The target is a BolA family transcriptional regulator from Pseudomonadota: MNTEQAIRERLSVLHPSAVELRDDSDSHAGHAGHRPGGGSHWQLTIVSEAFRGQPPVARHRMVYEALGDLMKRDIHALQIEAFAPEQL

The starting antibody Fv, numbered sequentially along each chain, is: VH: QVQLQESGAGLVKPSETLSLTCGVAGGFISDDLLSWIRQPPGKGLEWIGEIRPDGTTNYNPSLKSRVTISVDTSKSQFSLKLSSVTAADTAVYYCARETSSPFSAELEPYWGQGTLVTVSS VL: DIQMTQSPSILSASVGDRVTITCRASQSVYQLLAWYQQKPGKAPTLVIYDATKLASGVPSRFSGTESGTEFTLTISSLQPDDFATYYCQQQWEDPTTFGQGTKLEIK

Modelled complex:
Amino acid sequence: MNTEQAIRERLSVLHPSAVELRDDSDSHAGHAGHRPGGGSHWQLTIVSEAFRGQPPVARHRMVYEALGDLMKRDIHALQIEAFAPEQL
Amino acid sequence: QVQLQESGAGLVKPSETLSLTCGVAGGFISDDLLSWIRQPPGKGLEWIGEIRPDGTTNYNPSLKSRVTISVDTSKSQFSLKLSSVTAADTAVYYCARETSSPFSAELEPYWGQGTLVTVSS
Amino acid sequence: DIQMTQSPSILSASVGDRVTITCRASQSVYQLLAWYQQKPGKAPTLVIYDATKLASGVPSRFSGTESGTEFTLTISSLQPDDFATYYCQQQWEDPTTFGQGTKLEIK
């Protein structure tokens, strides 16, 4: 299972109505830590009813909790935009 | 534009209760996170606790036995009570608000100006 | 509780210098780290959130980095308005905690 698939499976516990992932690893090409094949730097846009009534820090905590050990092993950096459905 | 203003007595006697109110201009919504933070003169910042408009609270364990944070939604105000104060509670007290309103361009916390409370015998 | 150890306590620098302030967490806080600027008699203002993202209206000379539990705030070309005290704050777990501060002074 590739990193994108793993991310999508983990985020399913939040029952999102939309998940947009962009692998941003190539923007770090030529720097220390660059890995061939990508998968280390991500931009996430996620829409979920679970974020309703939650301030931004709590939404980000929910995403990090869902991703769990992926944040320790596979993801070096994650940019998160987390919306409740009414914010779109 | 959101503005917060702390108010309350600037001088409190030891063993008494410190009481502050924060007014939120423009009101607040159900998903706001309303917080109190303090800073002893010349020292760093300490989170006291938070409340949501639904009354859910979370307090710093080091202060939990002495802290009550409450909200008055009809006045768009929330408050801090800190009981049994000592000189160690002398600090500038800030209120803060974080909102996820879909109509706000700013999802970042706003802090009040702060008010000095001195505990003196 | 997560302890945030900030260094240096005082940093003297001149306008135009590149300066770096470091904050280390006692355990992982992921990217839930903020940097604040505080001027005397004023409330803290947000500079960086999520470890690396500039807050609204913050000049691009400010940047944040993260490596494990070590976080940095860098000002690439120091301006007169940047002399202040800087605090990091972890936002991963309650009680949310702050570093002890770095006073950035004019040399």
């Amino acid at each position: 299972m590739n990193t994108e698939q793993a991310i999508r499976e983990r985020l399913s516990v939040l029952h999102p109505s939309a998940v947009e992932l962009r692998d941003d690893s190539d923007s770090h090409a030529g720097h220390a830590g660059h890995r061939p094949g990508g998968g280390s730097h991500w931009q996430l846009t996620i829409v979920s009813e679970a974020f309703r009534g939650q301030p931004p820090v709590a939404r980000h905590r929910m995403v990090y909790e869902a991703l769990g050990d992926l944040m320790k092993r596979d993801i070096h950096a994650l940019q998160i935009e987390a919306f409740a459905p009414e914010q779109l | 534009q959101v503005q917060l203003q702390e108010s309350g007595a600037g001088l409190v006697k030891p063993s008494e209760t410190l009481s502050l109110t924060c007014g939120v201009a423009g009101g607040f919504i159900s998903d706001d996170l309303l917080s109190w933070i303090r800073q002893p003169p010349g020292k760093g910042l300490e989170w006291i606790g938070e409340i949501r408009p639904d009354g859910t609270t979370n307090y710093n364990p080091s202060l939990k036995s002495r802290v009550t944070i409450s909200v008055d939604t009809s006045k768009s105000q929330f408050s801090l009570k800190l009981s049994s104060v000592t000189a160690a509670d002398t600090a500038v007290y800030y209120c803060a608000r974080e909102t996820s309103s879909p109509f706000s361009a700013e999802l970042e916390p706003y802090w009040g100006q702060g008010t000095l409370v001195t505990v003196s015998s | 509780d997560i302890q945030m150890t900030q260094s240096p306590s005082i940093l003297s620098a001149s306008v135009g210098d590149r300066v770096t302030i470091t904050c280390r967490a006692s355990q992982s806080v992921y990217q839930l780290l903020a940097w604040y600027q505080q001027k005397p008699g004023k409330a803290p203002t947000l500079v960086i959130y999520d470890a690396t993202k500039l807050a609204s209206g913050v000049p691009s000379r400010f940047s944040g980095t993260e490596s494990g539990t070590e976080f940095t705030l860098t000002i690439s070309s120091l301006q007169p308005d940047d002399f202040a005290t800087y605090y990091c704050q972890q936002q991963w777990e309650d009680p949310t905690t702050f570093g002890q501060g770095t006073k950035l002074e004019i040399k």

All structures and binding outcomes here are computed predictions, not measurements.

What follows from swapping L to N at position 33 of the heavy chain, in CDR-H1?

Predicted binding is improved, and this variant becomes the working design. Both side chains rest against target P55, so that contact does not explain the gain. Elsewhere, the heavy S104 backbone gains a hydrogen bond to target Q87, while light W92 loses touch with target E65.

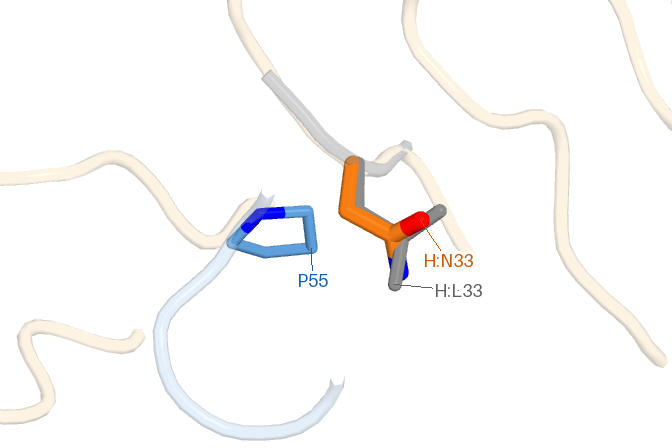
Heavy L to N at position 33 beside target P55, with the old side chain gray, the new one orange and the target blue. Throughout, dashed lines are the polar contacts of just the one model drawn; the text counts only contacts that most of the models share.

How does K to N at light position 53, in CDR-L2, affect the complex?

The modelled interface improves, and the swap is kept. Lysine hydrogen-bonds to the backbone of target I80, whereas the shorter asparagine lies against target Q79. Heavy-chain contacts also rearrange, with heavy E98 gaining a hydrogen bond to the target V57 backbone, so the benefit may be partly indirect.

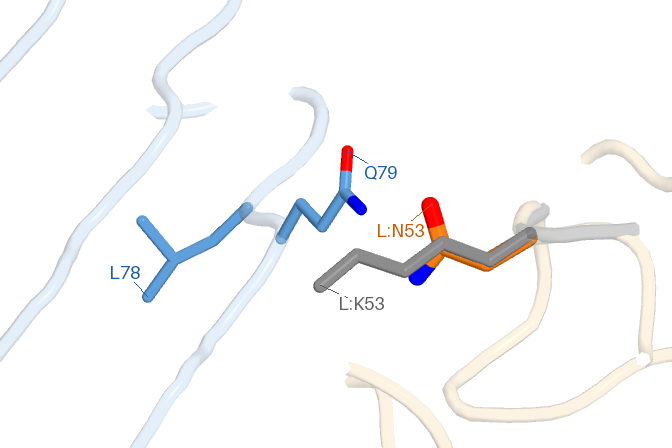
Light K to N at position 53 near target L78 and Q79, with the old binder overlaid on the new pose.

What does D to T at light position 94, in CDR-L3, do?

It is predicted to destabilize the complex, so D stays. Aspartate forms a salt bridge with target R61, while neutral threonine finds no lasting partner. Losing the charge pair probably accounts for the cost.

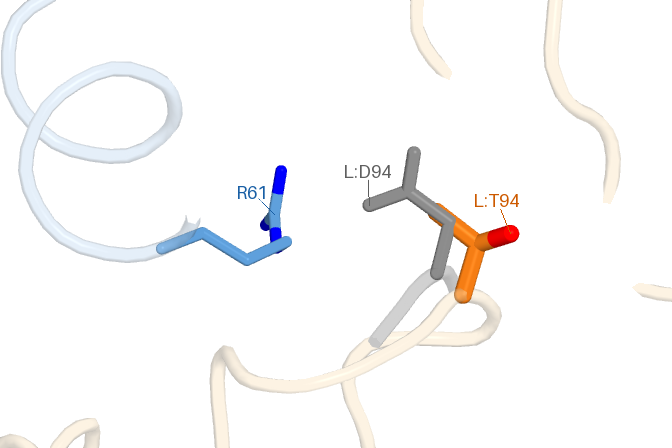
Light D to T at position 94, with target R61.

In CDR-H3, what is the effect of E to H at heavy position 98?

Predicted binding is reduced. Glutamate touches target P56 and V57 and hydrogen-bonds to the V57 backbone; histidine makes no consistent contact. A flexible carboxylate seems better suited than a ring to reaching that backbone amide.

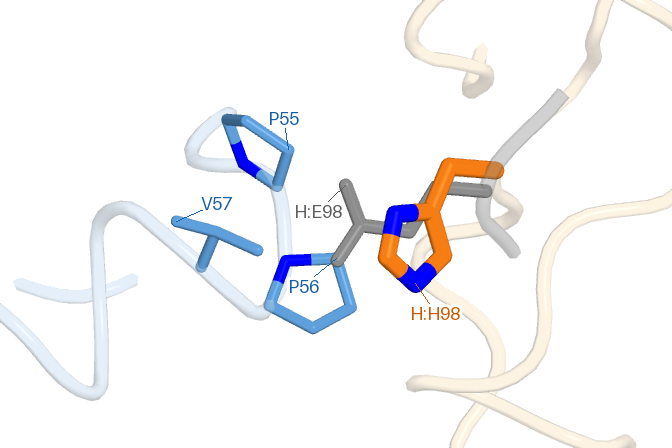
Heavy E to H at position 98, with target P55, P56 and V57.

How does a variant with E to Y at light position 93, in CDR-L3, fare?

The modelled interface deteriorates. Glutamate only grazes target R61, and tyrosine holds no steady contact, so direct contacts explain little. Removing a negative charge near the arginine may matter, as may the lost hydrogen bond from heavy E98 to target V57.

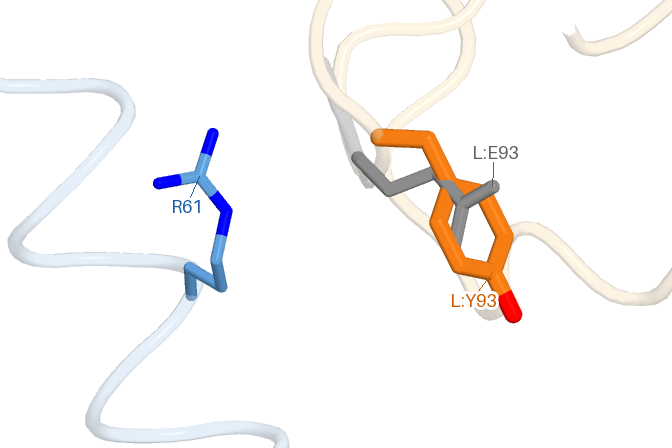
Light E to Y at position 93, with target R61.

What happens with Q to W at light position 31, in CDR-L1?

Predicted binding is reduced relative to the working design. Glutamine sits against target Y64 and M71 and hydrogen-bonds to the target H76 backbone. Tryptophan touches all of these plus target A77, but lacks the bond. Broader contact apparently cannot make up for that loss and for neighbouring contacts shed by light Y30 and D50.

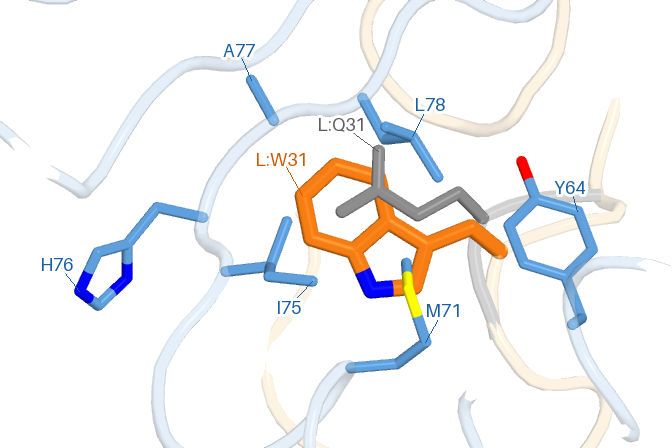
Light Q to W at position 31, with target Y64, M71, H76 and A77.

Back in CDR-H1, what comes of N to M at heavy position 33?

This swap is predicted to destabilize the complex, and N remains. Methionine still meets target P55, but heavy E98 loses its hydrogen bond to target V57, and heavy L107 loses contact with the same residue. The longer side chain may disturb how CDR-H3 sits.

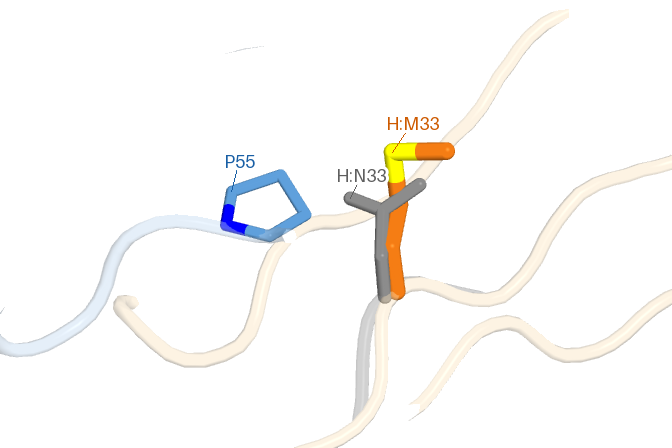
Heavy N to M at position 33, with target P55.

What about Q to R at light position 31?

Predicted binding is greatly reduced. Arginine keeps the hydrogen bond to the target H76 backbone but gives up contact with target Y64 and M71. Taken with the tryptophan variant, this suggests that the site needs both hydrogen bonding and a close fit, which glutamine supplies.

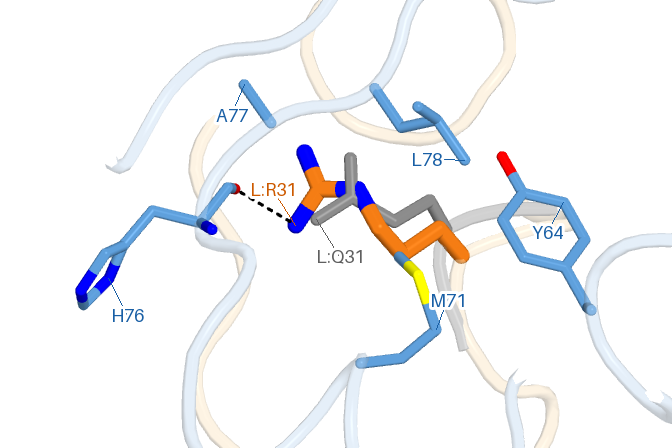
Light Q to R at position 31, with target Y64, M71 and H76.

How does the complex respond to D to H at light position 50, in CDR-L2?

The modelled interface deteriorates sharply. Aspartate hydrogen-bonds to target H60 and Y64. Histidine still bonds to H60 but loses Y64, and heavy E98 comes away from target V57. A compact carboxylate appears to bridge the target's side chains in a way the bulkier ring cannot.

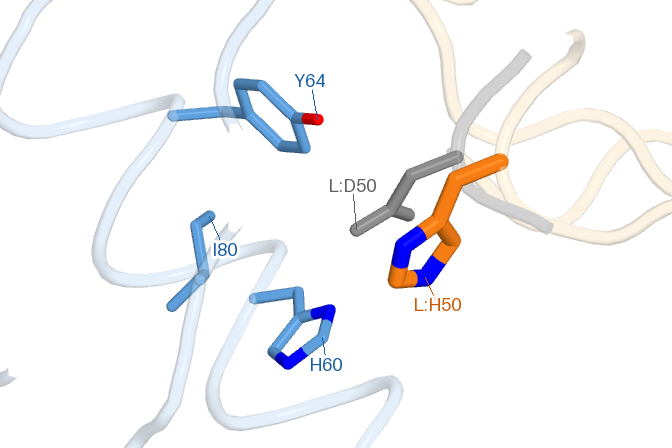
Light D to H at position 50, with target H60, Y64 and I80.

What if N to L at heavy position 33 is combined with Q to L at light position 91, in CDR-L3?

Together they are predicted to stabilize the complex, and both enter the working design. Heavy L33 still touches target P55. Light L91 retains glutamine's contact with target V57 and its backbone hydrogen bond to target R61. Meanwhile, heavy D31 gains a salt bridge with target R59 and a hydrogen bond to the target G53 backbone, and heavy R52 no longer sits near the like-charged target R61. Leucine plausibly suits the nonpolar valine, but neither swap is tested alone on this background, so neither can take the credit.

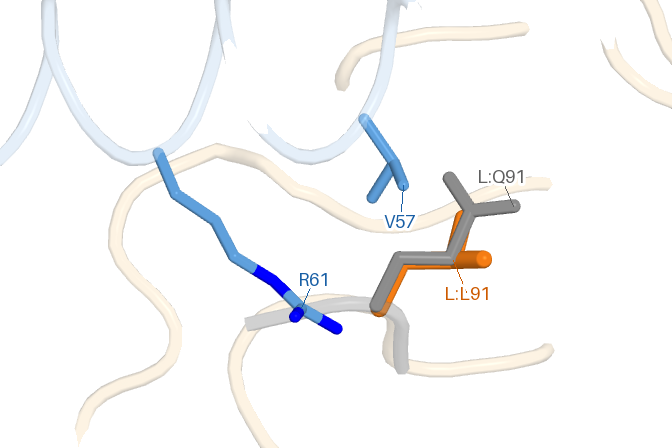
Light Q to L at position 91, with target V57 and R61.

What results from Y to F at light position 30, in CDR-L1?

Predicted binding is essentially unchanged, and the working design keeps Y. Phenylalanine preserves the contacts with target Y64, G68 and M71, losing only K72. The ring therefore seems to matter more than its hydroxyl.

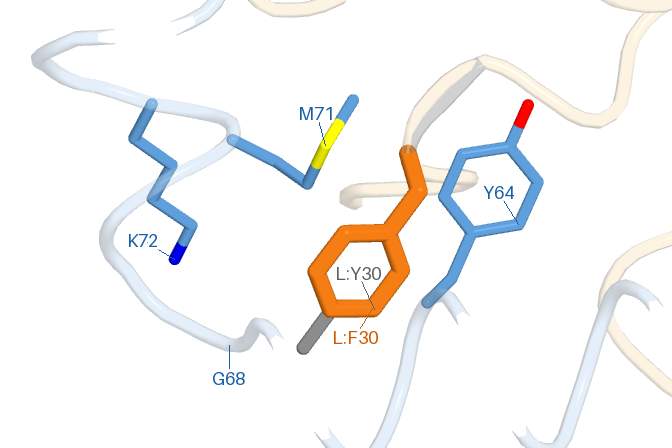
Light Y to F at position 30, with target Y64, G68, M71 and K72.

How does L to M at heavy position 107, in CDR-H3, compare?

The modelled interface is about as good as before, so L stays. Either side chain nestles against target P56, V57 and H60, suggesting that this patch accepts hydrophobic residues of similar size.

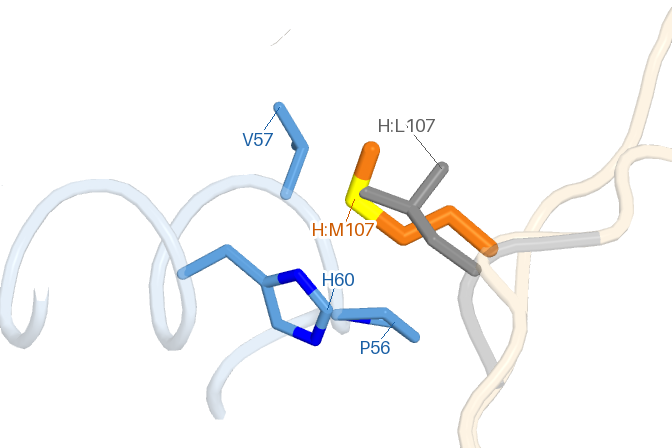
Heavy L to M at position 107, with target P56, V57 and H60.

Where does L to R at light position 32, in CDR-L1, lead?

It is predicted to destabilize the complex severely. Leucine fits against target H60, R61 and Y64. With arginine, the binder cannot be placed reliably, so its contacts are unknown. A long, positive side chain next to target R61 would plausibly bring crowding and repulsion.

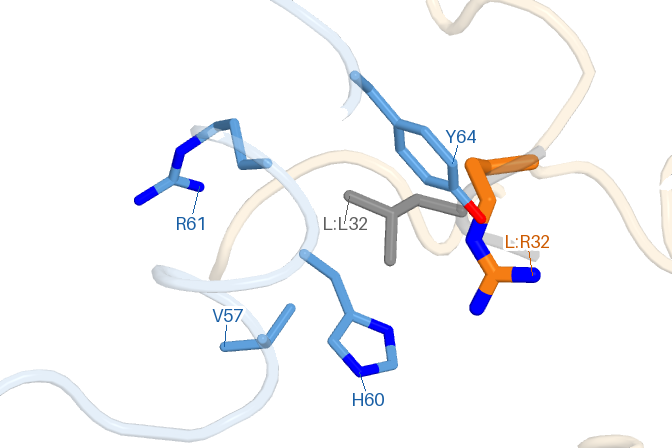
Light L to R at position 32, with target V57, H60, R61 and Y64.

What is the outcome of A to F at heavy position 105, in CDR-H3?

Predicted binding stays about the same, and A is retained. Both residues touch target E81 and F83. There appears to be room for a ring, but it reaches no new partner.

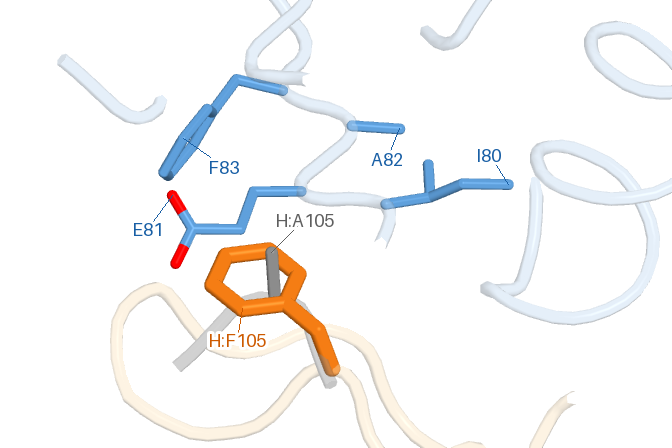
Heavy A to F at position 105, with target I80, E81, A82 and F83.

How does W to T at light position 92, in CDR-L3, play out?

The modelled interface deteriorates markedly. The backbone hydrogen bond to target R61 survives, but threonine loses tryptophan's contact with target R61 and E65, probably because it is too small to span them. Heavy D31 also lets go of target G53 and R59, and heavy R52 again approaches the positive target R61.

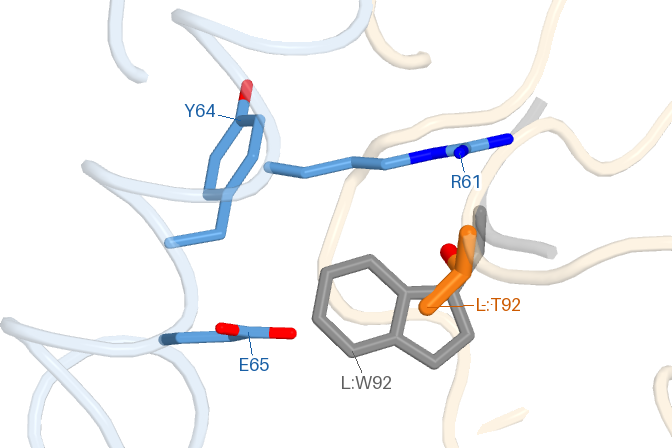
Light W to T at position 92, with target R61, Y64 and E65.

What does S to A at heavy position 100, in CDR-H3, bring?

Predicted binding is roughly unchanged, so S remains. Alanine keeps the contact with target P56 but lacks serine's hydrogen bond to target Q87, which suggests that this bond contributes little.

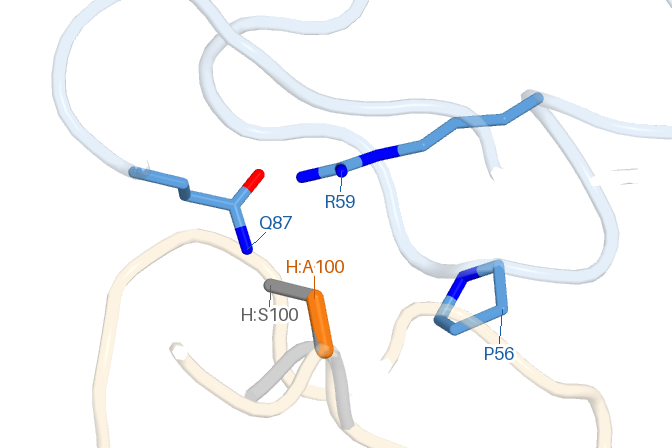
Heavy S to A at position 100, with target P56, R59 and Q87.

The best design overall carries K to N at light position 53 and Q to L at light position 91, with heavy position 33 back at its starting L. Its predicted binding is greatly improved over the start, and its interface is modelled with confidence.

Its sequence is: VH: QVQLQESGAGLVKPSETLSLTCGVAGGFISDDLLSWIRQPPGKGLEWIGEIRPDGTTNYNPSLKSRVTISVDTSKSQFSLKLSSVTAADTAVYYCARETSSPFSAELEPYWGQGTLVTVSS VL: DIQMTQSPSILSASVGDRVTITCRASQSVYQLLAWYQQKPGKAPTLVIYDATNLASGVPSRFSGTESGTEFTLTISSLQPDDFATYYCQQLWEDPTTFGQGTKLEIK

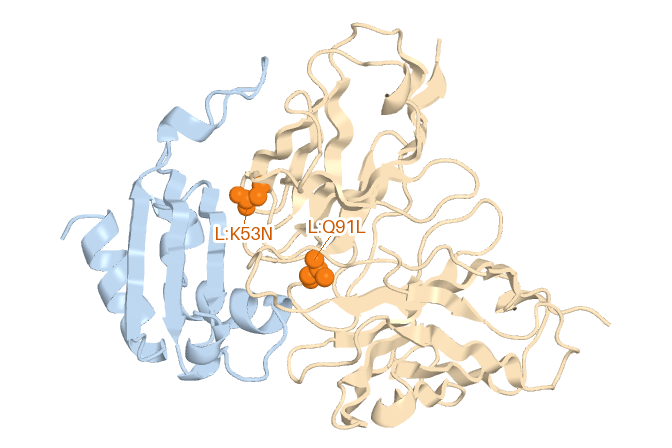
The whole final complex, with the target pale blue, the binder pale orange and side chains that differ from the start as orange spheres.

The predictions favor a light chain fitted closely to the target helix bearing H60, R61 and Y64. On the light chain, that means hydrophobic L32, a broad ring at W92, carboxylates at D50 and D94, and Q31 to combine close contact with bonding to the target backbone. Light position 53 prefers N to K, position 93 prefers E to Y, and position 30 accepts either Y or F.

Around target P55, P56 and V57, they favor heavy E98 as a hydrogen-bond acceptor, a medium hydrophobic residue at heavy 107, and leucines paired at heavy 33 and light 91. Heavy positions 100 and 105 look tolerant. The changes to avoid are arginine at light 31 or 32, tryptophan at light 31, methionine at heavy 33, shrinking light W92, and removing the carboxylates at light 50, light 94 or heavy 98.